Mutating a helical minibinder against a DUF892 family protein

The site on this DUF892 family protein from Geminicoccus posed a problem of mixed chemistry. Its helices presented a nonpolar patch, made of C25, P29, I48 and L52, among charged residues such as E26, R32, D46, E49 and R55. A binder had to cover the patch while giving nearby polar groups partners to replace the water it displaced.

Target sequence: MPIHTLEDLYAQQLQDLFCGETQLCELVPTLRAAAGHKDLDKIFGDWIEQGLQRRHMLEQILGELGQETVASTASPIACIAQASEALIESIPEQDLRDAGLIAVAQRVTHYREAGYRALAPFAIFMKRKHDQHFIENSARESREAGEQLAQLATRTMHRAAAASYQMAG

Starting binder sequence: MSEEEEALEKQRREHPILYKYLEKLLEKLEGYMSPEEVERVRRLLNQPEFVDFAAAFKILRSVEKRIEAAAQ

Co-folded model of the target and the binder:
Amino acid sequence: MPIHTLEDLYAQQLQDLFCGETQLCELVPTLRAAAGHKDLDKIFGDWIEQGLQRRHMLEQILGELGQETVASTASPIACIAQASEALIESIPEQDLRDAGLIAVAQRVTHYREAGYRALAPFAIFMKRKHDQHFIENSARESREAGEQLAQLATRTMHRAAAASYQMAG
Amino acid sequence: MSEEEEALEKQRREHPILYKYLEKLLEKLEGYMSPEEVERVRRLLNQPEFVDFAAAFKILRSVEKRIEAAAQ
């Protein structure tokens, strides 16, 4: 589809985010089911709720722009999903698996934050205040999720290391 | 096959992991829910026009938070 205007580009970028959030809605339940640490389980629960809300809001904004949502396109989330499945299958020990899941989840937060941050100037220029609020909040929430995961990784690294140590002993 | 059943099956095929996840979560939490809560979630997951995943999970998430708070 040709892109001739700033509004066309904004809509295209919103479609990319909608696709990504849709794919995340299918991914995060699998990550949550594989998580053992209570705080990691809680973070993924929050992600599912946020992702469903974000998907709904993106669909609403696209509708206001006269756009249909495009189901399933290739996206970086598909690559992360494949990596997540392989990771889950390759790490039977729970504490070590949690460390791997946290690393995957951090990549997801960077993808989400970048996507929403890129849209903020569009919403500001087009004077779409409700869009701007949603976009800026979603970028902030994604950054904060990455910080939470980084802190969790630090707090749980000794557990992951101990799992390897016990296997050797 | 009714038009409603066909539309519902299409939505289930579009989001198979999410749909299955929410069904399993409802089964897990059912014993902690009122009959009204259970019926509400079942209705949201089986609406012919669209499956309201967001509303369904919001109810289930609130039940999870209730259980977590009670365990403290």

The 72-residue starting binder met the site with its second and fourth helices. From helix 2, the backbone at I17 and L18 hydrogen-bonded to target E26, and Y21 lay against target P29 and I48. From helix 4, F53, A54 and F57 gathered around target L52, while R61 and E64 formed salt bridges with target D46 and R32, respectively.

All structures and effects described here came from computational predictions evaluated at the interface, and none was measured. Each design was made from, and compared with, the best one so far, called the reference. At first this was the starting binder.

1. A54→M + E64→G ranked far worse than the reference. Binder A54 had rested on target L52 and binder E64 had paired with target R32, but the mutant could not be placed on the target with confidence. Glycine removes the charge and tends to loosen a helix, while methionine needs more room than alanine. Either could have contributed, and the pair was dropped.

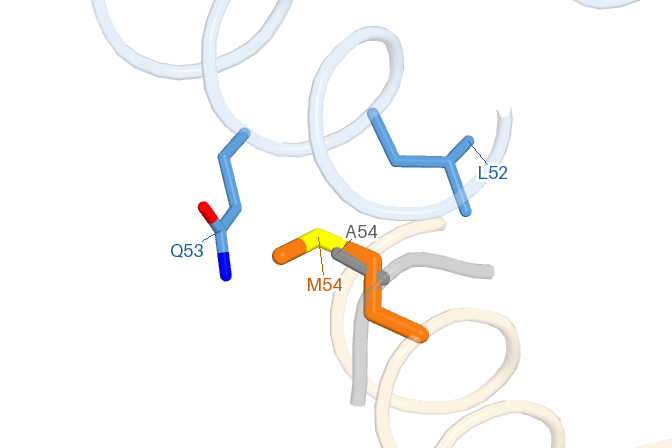
Binder mutation A54→M beside target L52 and Q53, with the old side chain in gray, the new one in orange and target residues in blue. In every panel, a dashed line is a polar contact in that particular model; the description keeps to bonds found in a majority of the models.

2. L18→Y was predicted to weaken binding greatly. Binder L18, on helix 2, had hydrogen-bonded to target E26 through its backbone, and no reliable bound arrangement emerged with tyrosine there. A backbone bond needs no particular side chain, so the harm was presumably indirect, perhaps from a bulky ring disturbing how the helix sat.

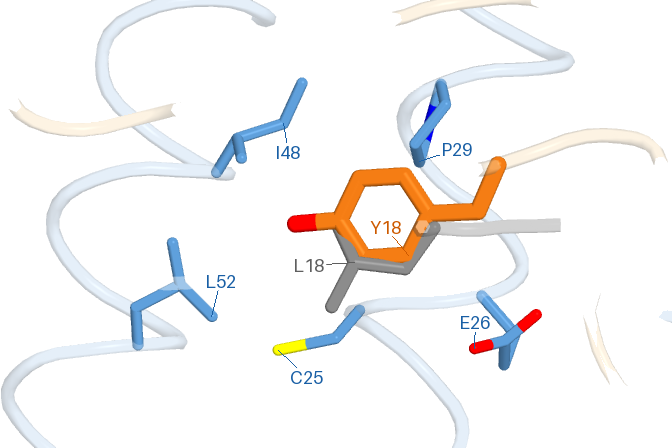
Binder mutation L18→Y near target C25, E26, P29, I48 and L52.

3. For Y21→F, the predicted effect was negative. The binder's ring still lay on target P29 and I48, but without the hydroxyl it lost its hydrogen bond to target R32. New contacts elsewhere, from binder H15 to target E26 and from binder F50 to target L52 and R55, did not make up the difference. Tyrosine probably suited this spot because it served both the nonpolar patch and the arginine beside it, and it was retained.

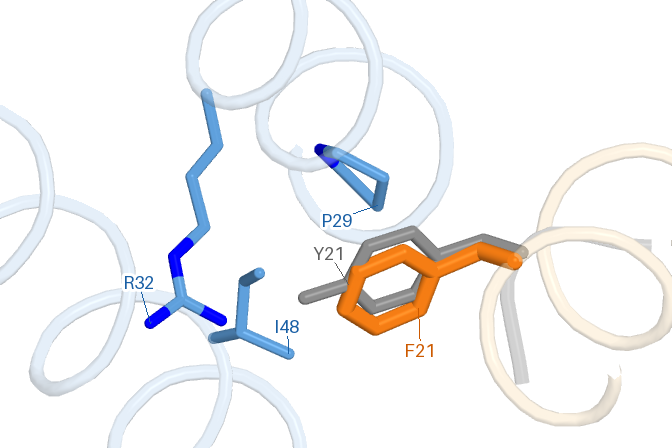
Binder mutation Y21→F with target P29, R32 and I48.

4. F53→Y + R61→T had a strongly negative predicted effect. In the reference, binder F53 touched target L52, while binder R61 lay over target G45, hydrogen-bonded to the backbone of K42 and formed a salt bridge with D46. The mutant's placement was too uncertain for its contacts to be read. Threonine lacks the reach and charge of arginine, but the added hydroxyl at position 53 could also have been costly.

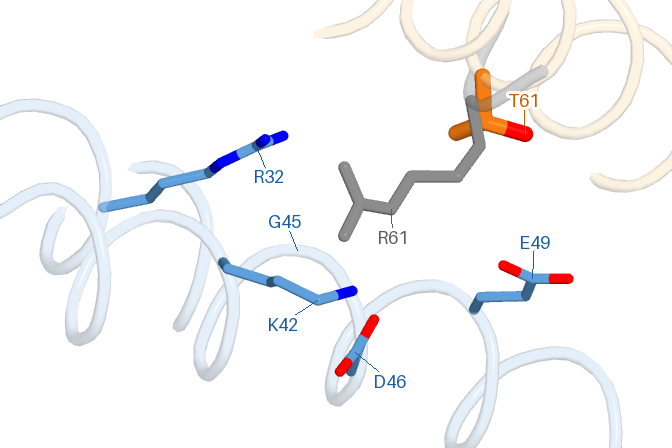
Binder mutation R61→T among target R32, K42, G45, D46 and E49.

5. R61→L on its own ranked far worse. Again there was no trustworthy model of the complex. Leucine is comfortable in a helix, but it can offer neither a salt bridge to target D46 nor a hydrogen bond to the K42 backbone. Those polar links appeared to outweigh any repulsion between binder R61 and nearby target R32, and their loss may also have been enough to explain design 4.

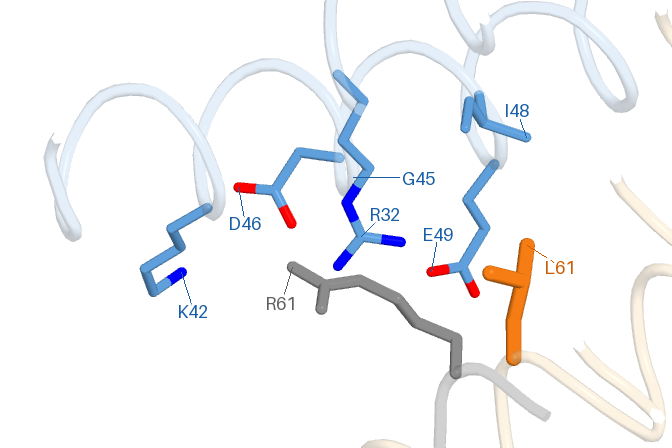
Binder mutation R61→L among target R32, K42, G45, D46, I48 and E49.

6. With L18→V + E64→V, binding was predicted to weaken sharply. The prediction gave no dependable position for the binder, so the fate of its backbone bond from residue 18 to target E26 was unknown. Valine could not reproduce the salt bridge from binder E64 to target R32, and its branching next to the backbone is unfavorable in helices. The two mutations could not be told apart, and the starting binder remained the reference.

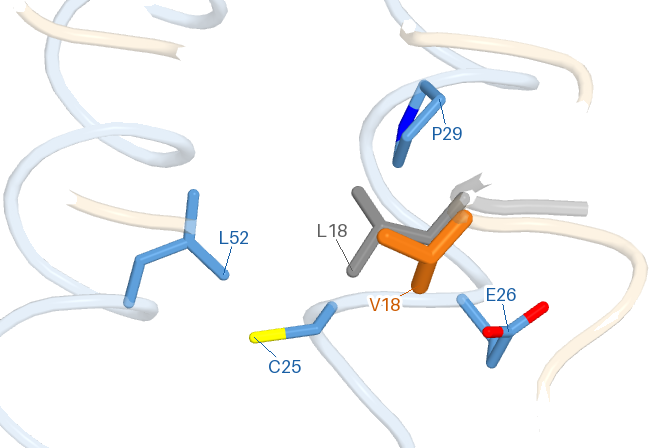
Binder mutation L18→V, laid onto the reference's pose, near target C25, E26, P29 and L52.

7. F57→Y ranked far better and became the reference. The ring on binder helix 4 kept its contacts with target I48, E49 and L52, and the tyrosine added hydrogen bonds to target R32 and the backbone of G45. Binder F50 also settled against target C25, L52 and R55. As at position 21, the likely lesson was that a ring bordering the patch did better when it carried a hydroxyl with polar partners in reach.

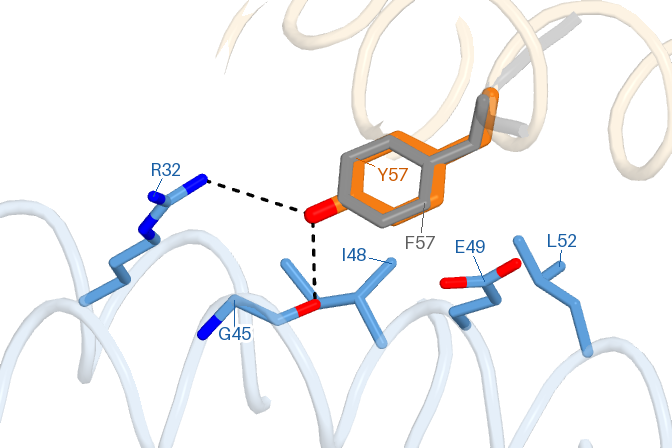
Binder mutation F57→Y with target R32, G45, I48, E49 and L52.

8. K58→R left the ranking about where it was. Binder K58, on helix 4, had only grazed target E49, and arginine brushed E49 and Q53 just as lightly. Exchanging one positive side chain for another at so loose a contact apparently mattered little, and lysine stayed.

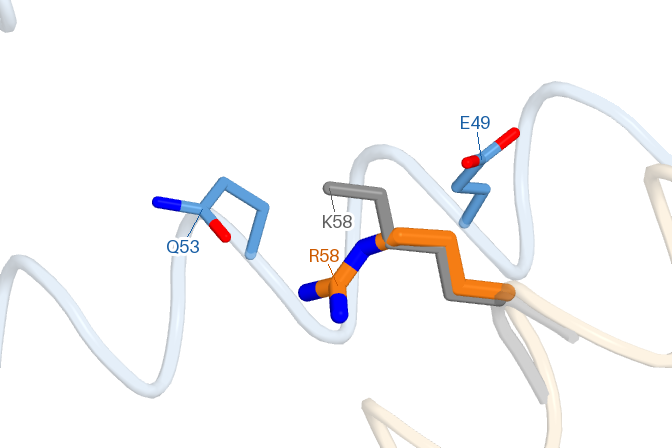
Binder mutation K58→R beside target E49 and Q53.

9. L18→Y, now in the binder carrying Y57, ranked far worse. This time the contacts could be read: in place of leucine's backbone bond to target E26, the tyrosine hydrogen-bonded to the backbone of target T22 and E26 and pressed against C25 and E26. Binder H15 gained a bond to target E26, but binder I17 lost its backbone bond to that residue and binder F50 left target C25. The larger side chain seemed to make its contacts at its neighbors' expense.

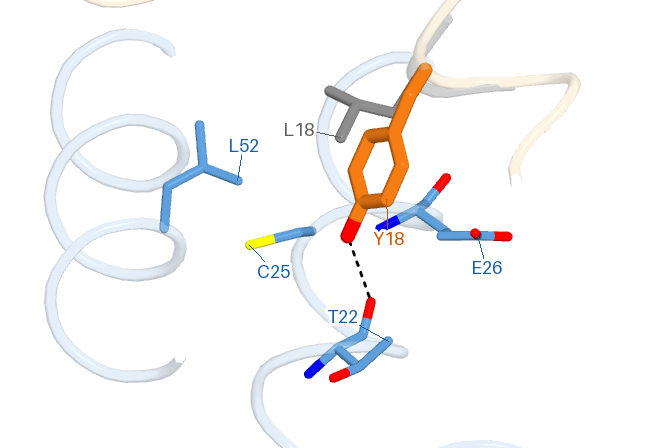
Binder mutation L18→Y with target T22, C25, E26 and L52.

10. The predicted effect of H15→F was roughly neutral. Binder H15, in the loop before helix 2, had been at the fringe of target T22, E26 and R55. Phenylalanine lay more firmly on T22 and E26, and binder I17 reached target T30. The contacts did not explain why this closer fit brought no gain, and the mutation was set aside.

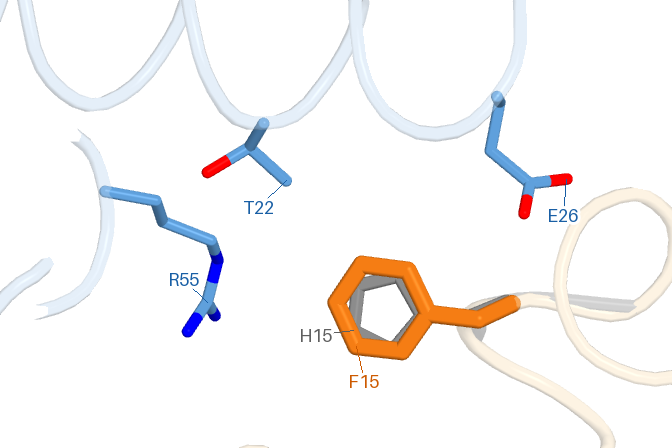
Binder mutation H15→F near target T22, E26 and R55.

11. A54→L was predicted to strengthen binding and was carried forward. Alanine on binder helix 4 had touched only target L52, whereas leucine extended across L52, Q53 and H56. Binder K58 also came to rest on target E49. Leucine probably filled space that the methyl group had left open, so added bulk at this position was not harmful in itself, whatever had happened in design 1.

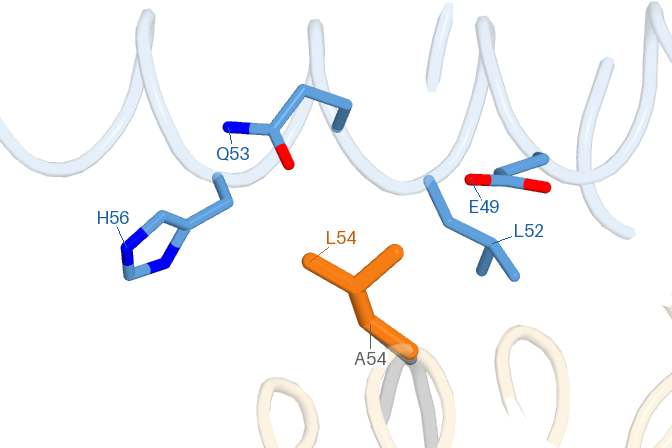
Binder mutation A54→L with target E49, L52, Q53 and H56.

12. K58→R, made alongside L54, ranked worse. Binder K58 now lay on target E49 and hydrogen-bonded to Q53, and arginine kept both interactions while adding a salt bridge to E49. However, the hydrogen bonds from binder Y57 to target R32 and from the binder L18 backbone to target E26 disappeared, as did the contact of binder F50 with target C25. Despite some new contacts around helix 2, the salt bridge seemed to come with a poorer overall fit. A swap that had been harmless at a loose contact carried a cost in this setting.

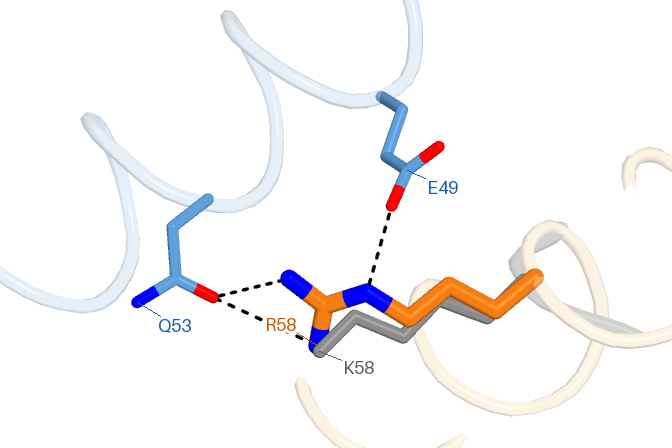
Binder mutation K58→R with target E49 and Q53.

13. The predicted effect was negative for L54→I. Isoleucine still touched target L52 and H56 but no longer reached Q53. Binder Y57 lost its bond to target R32, R61 its bond to the target K42 backbone, and F50 its contact with target C25, although the binder gained some contacts around helix 2. The two side chains are isomers, so shape was the likely cause: branching closer to the backbone may have shifted helix 4. Leucine was kept.

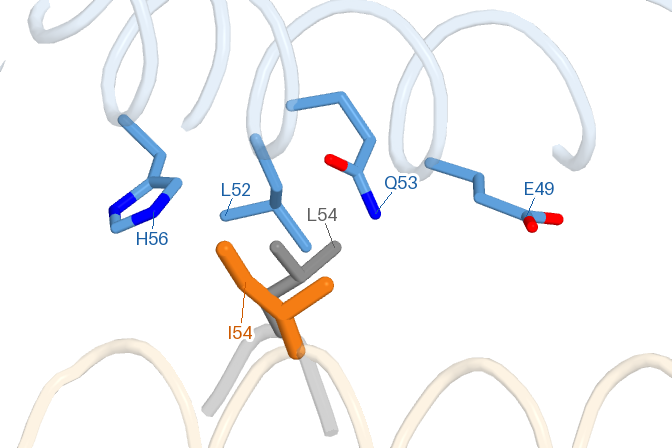
Binder mutation L54→I with target E49, L52, Q53 and H56.

14. Q11→L + H15→F ranked better, and both entered the reference. Binder position 11, on helix 1, had no lasting contact with the target as either residue. F15 replaced the glancing touch of histidine with packing across target T22, C25, E26 and R55, and binder E14 gained a salt bridge to R55. H15→F alone had been neutral, but in a binder that lacked L54. The gain could therefore have reflected an indirect effect of L11, the changed background, or both.

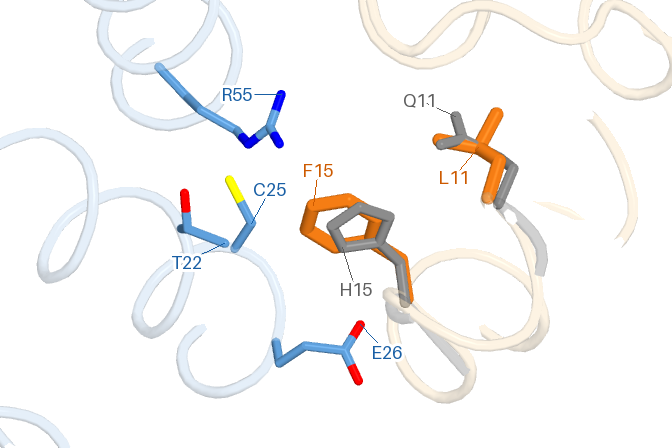
Binder mutations Q11→L + H15→F, with target T22, C25, E26 and R55.

15. F15→E was predicted to weaken binding. Glutamate formed a salt bridge with target R55, but it gave up the ring's packing on T22, C25 and R55 and put a negative charge against target E26. Binder E14 lost its own bridge to R55, and binder I17 and F50 left target T30 and C25, respectively. The mutation apparently traded one salt bridge for another while adding repulsion and uncovering surface, so F15 stayed.

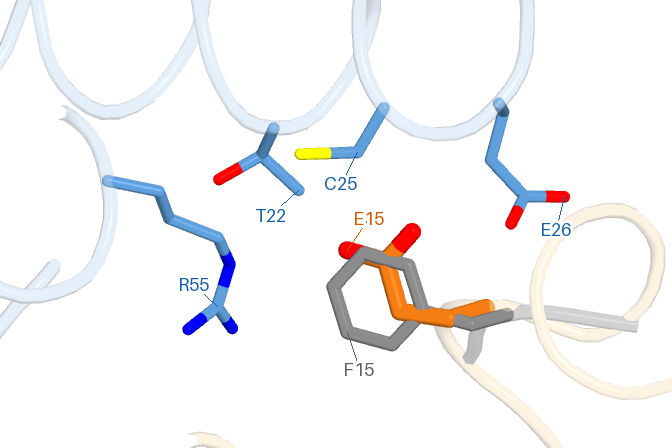
Binder mutation F15→E with target T22, C25, E26 and R55.

16. F50→Y + Q72→R ranked below the reference. Binder F50 had covered target C25, L52 and R55, whereas tyrosine exchanged C25 for H56 and hydrogen-bonded to the L52 backbone. At the binder's C-terminus, Q72 had made no stable contact, and arginine brought a positive charge near target K42. Binder I17 also left target T30, and L18 left target L52. Either the displaced ring or the repulsion could have been responsible, and neither mutation was kept.

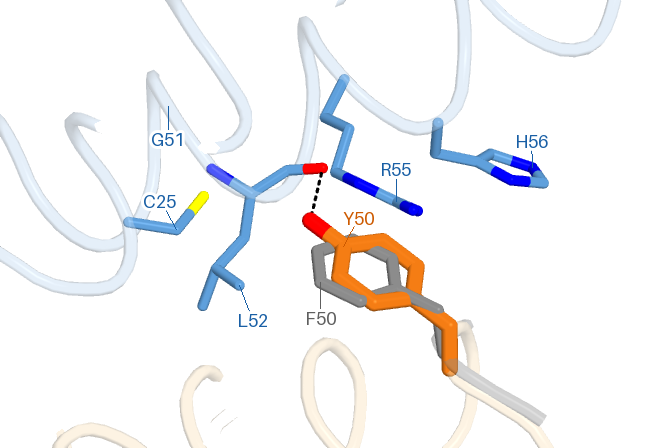
Binder mutation F50→Y near target C25, G51, L52, R55 and H56.

17. L18→F had a negative predicted effect. Phenylalanine preserved the backbone bond to target E26 and the contact with L52, and it also reached I48. Yet binder I17 lost target T30, binder F50 lost target C25, and binder E68 came near the like-charged target D41. Together with the tyrosine designs, this suggested that an aromatic ring here crowded its neighbors even without a hydroxyl.

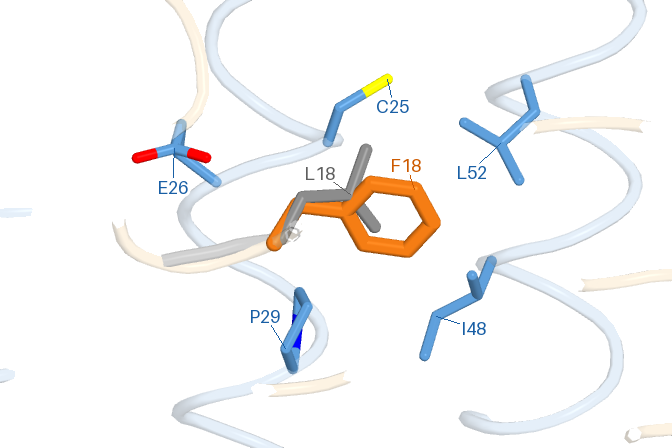
Binder mutation L18→F with target C25, E26, P29, I48 and L52.

The best binder overall was design 14, which carried Q11→L + H15→F + A54→L + F57→Y. It ranked far better than the starting binder, and its interface was predicted with confidence.

Final binder sequence: MSEEEEALEKLRREFPILYKYLEKLLEKLEGYMSPEEVERVRRLLNQPEFVDFLAAYKILRSVEKRIEAAAQ

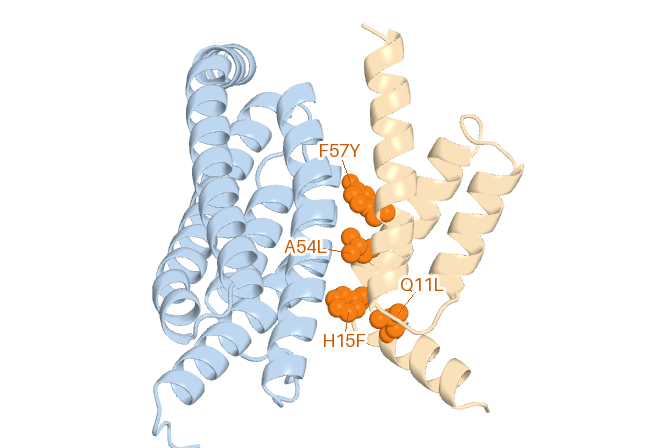
The whole final complex, with the target in pale blue, the binder in pale orange and the side chains that differ from the start as orange spheres.

For this target, the predictions favored a nonpolar center held in place by polar contacts. Binder positions 21 and 57 did best as tyrosines, with their rings on the patch around target I48 and their hydroxyls reaching target R32. Leucine was preferred at binder positions 18 and 54, on target L52, with the backbone at 17 and 18 bonded to target E26. Phenylalanines at binder positions 15 and 50 covered target C25 and R55, although F15 helped only in company with L11 and L54, and F50 was never changed alone.

Among the binder's charged residues, the predictions favored arginine at 61, facing target D46 and the K42 backbone, and lysine at 58, beside target E49 and Q53. The final model also paired binder E14, E64 and K65 with target R55, R32 and D46, respectively, but none of these was tested singly. The binder changes to avoid were aromatic rings at 18, isoleucine at 54, a negative charge at 15, and the loss of the hydroxyl at 21 or the arginine at 61. More generally, a new contact tended not to pay when it dislodged those that neighboring residues already made.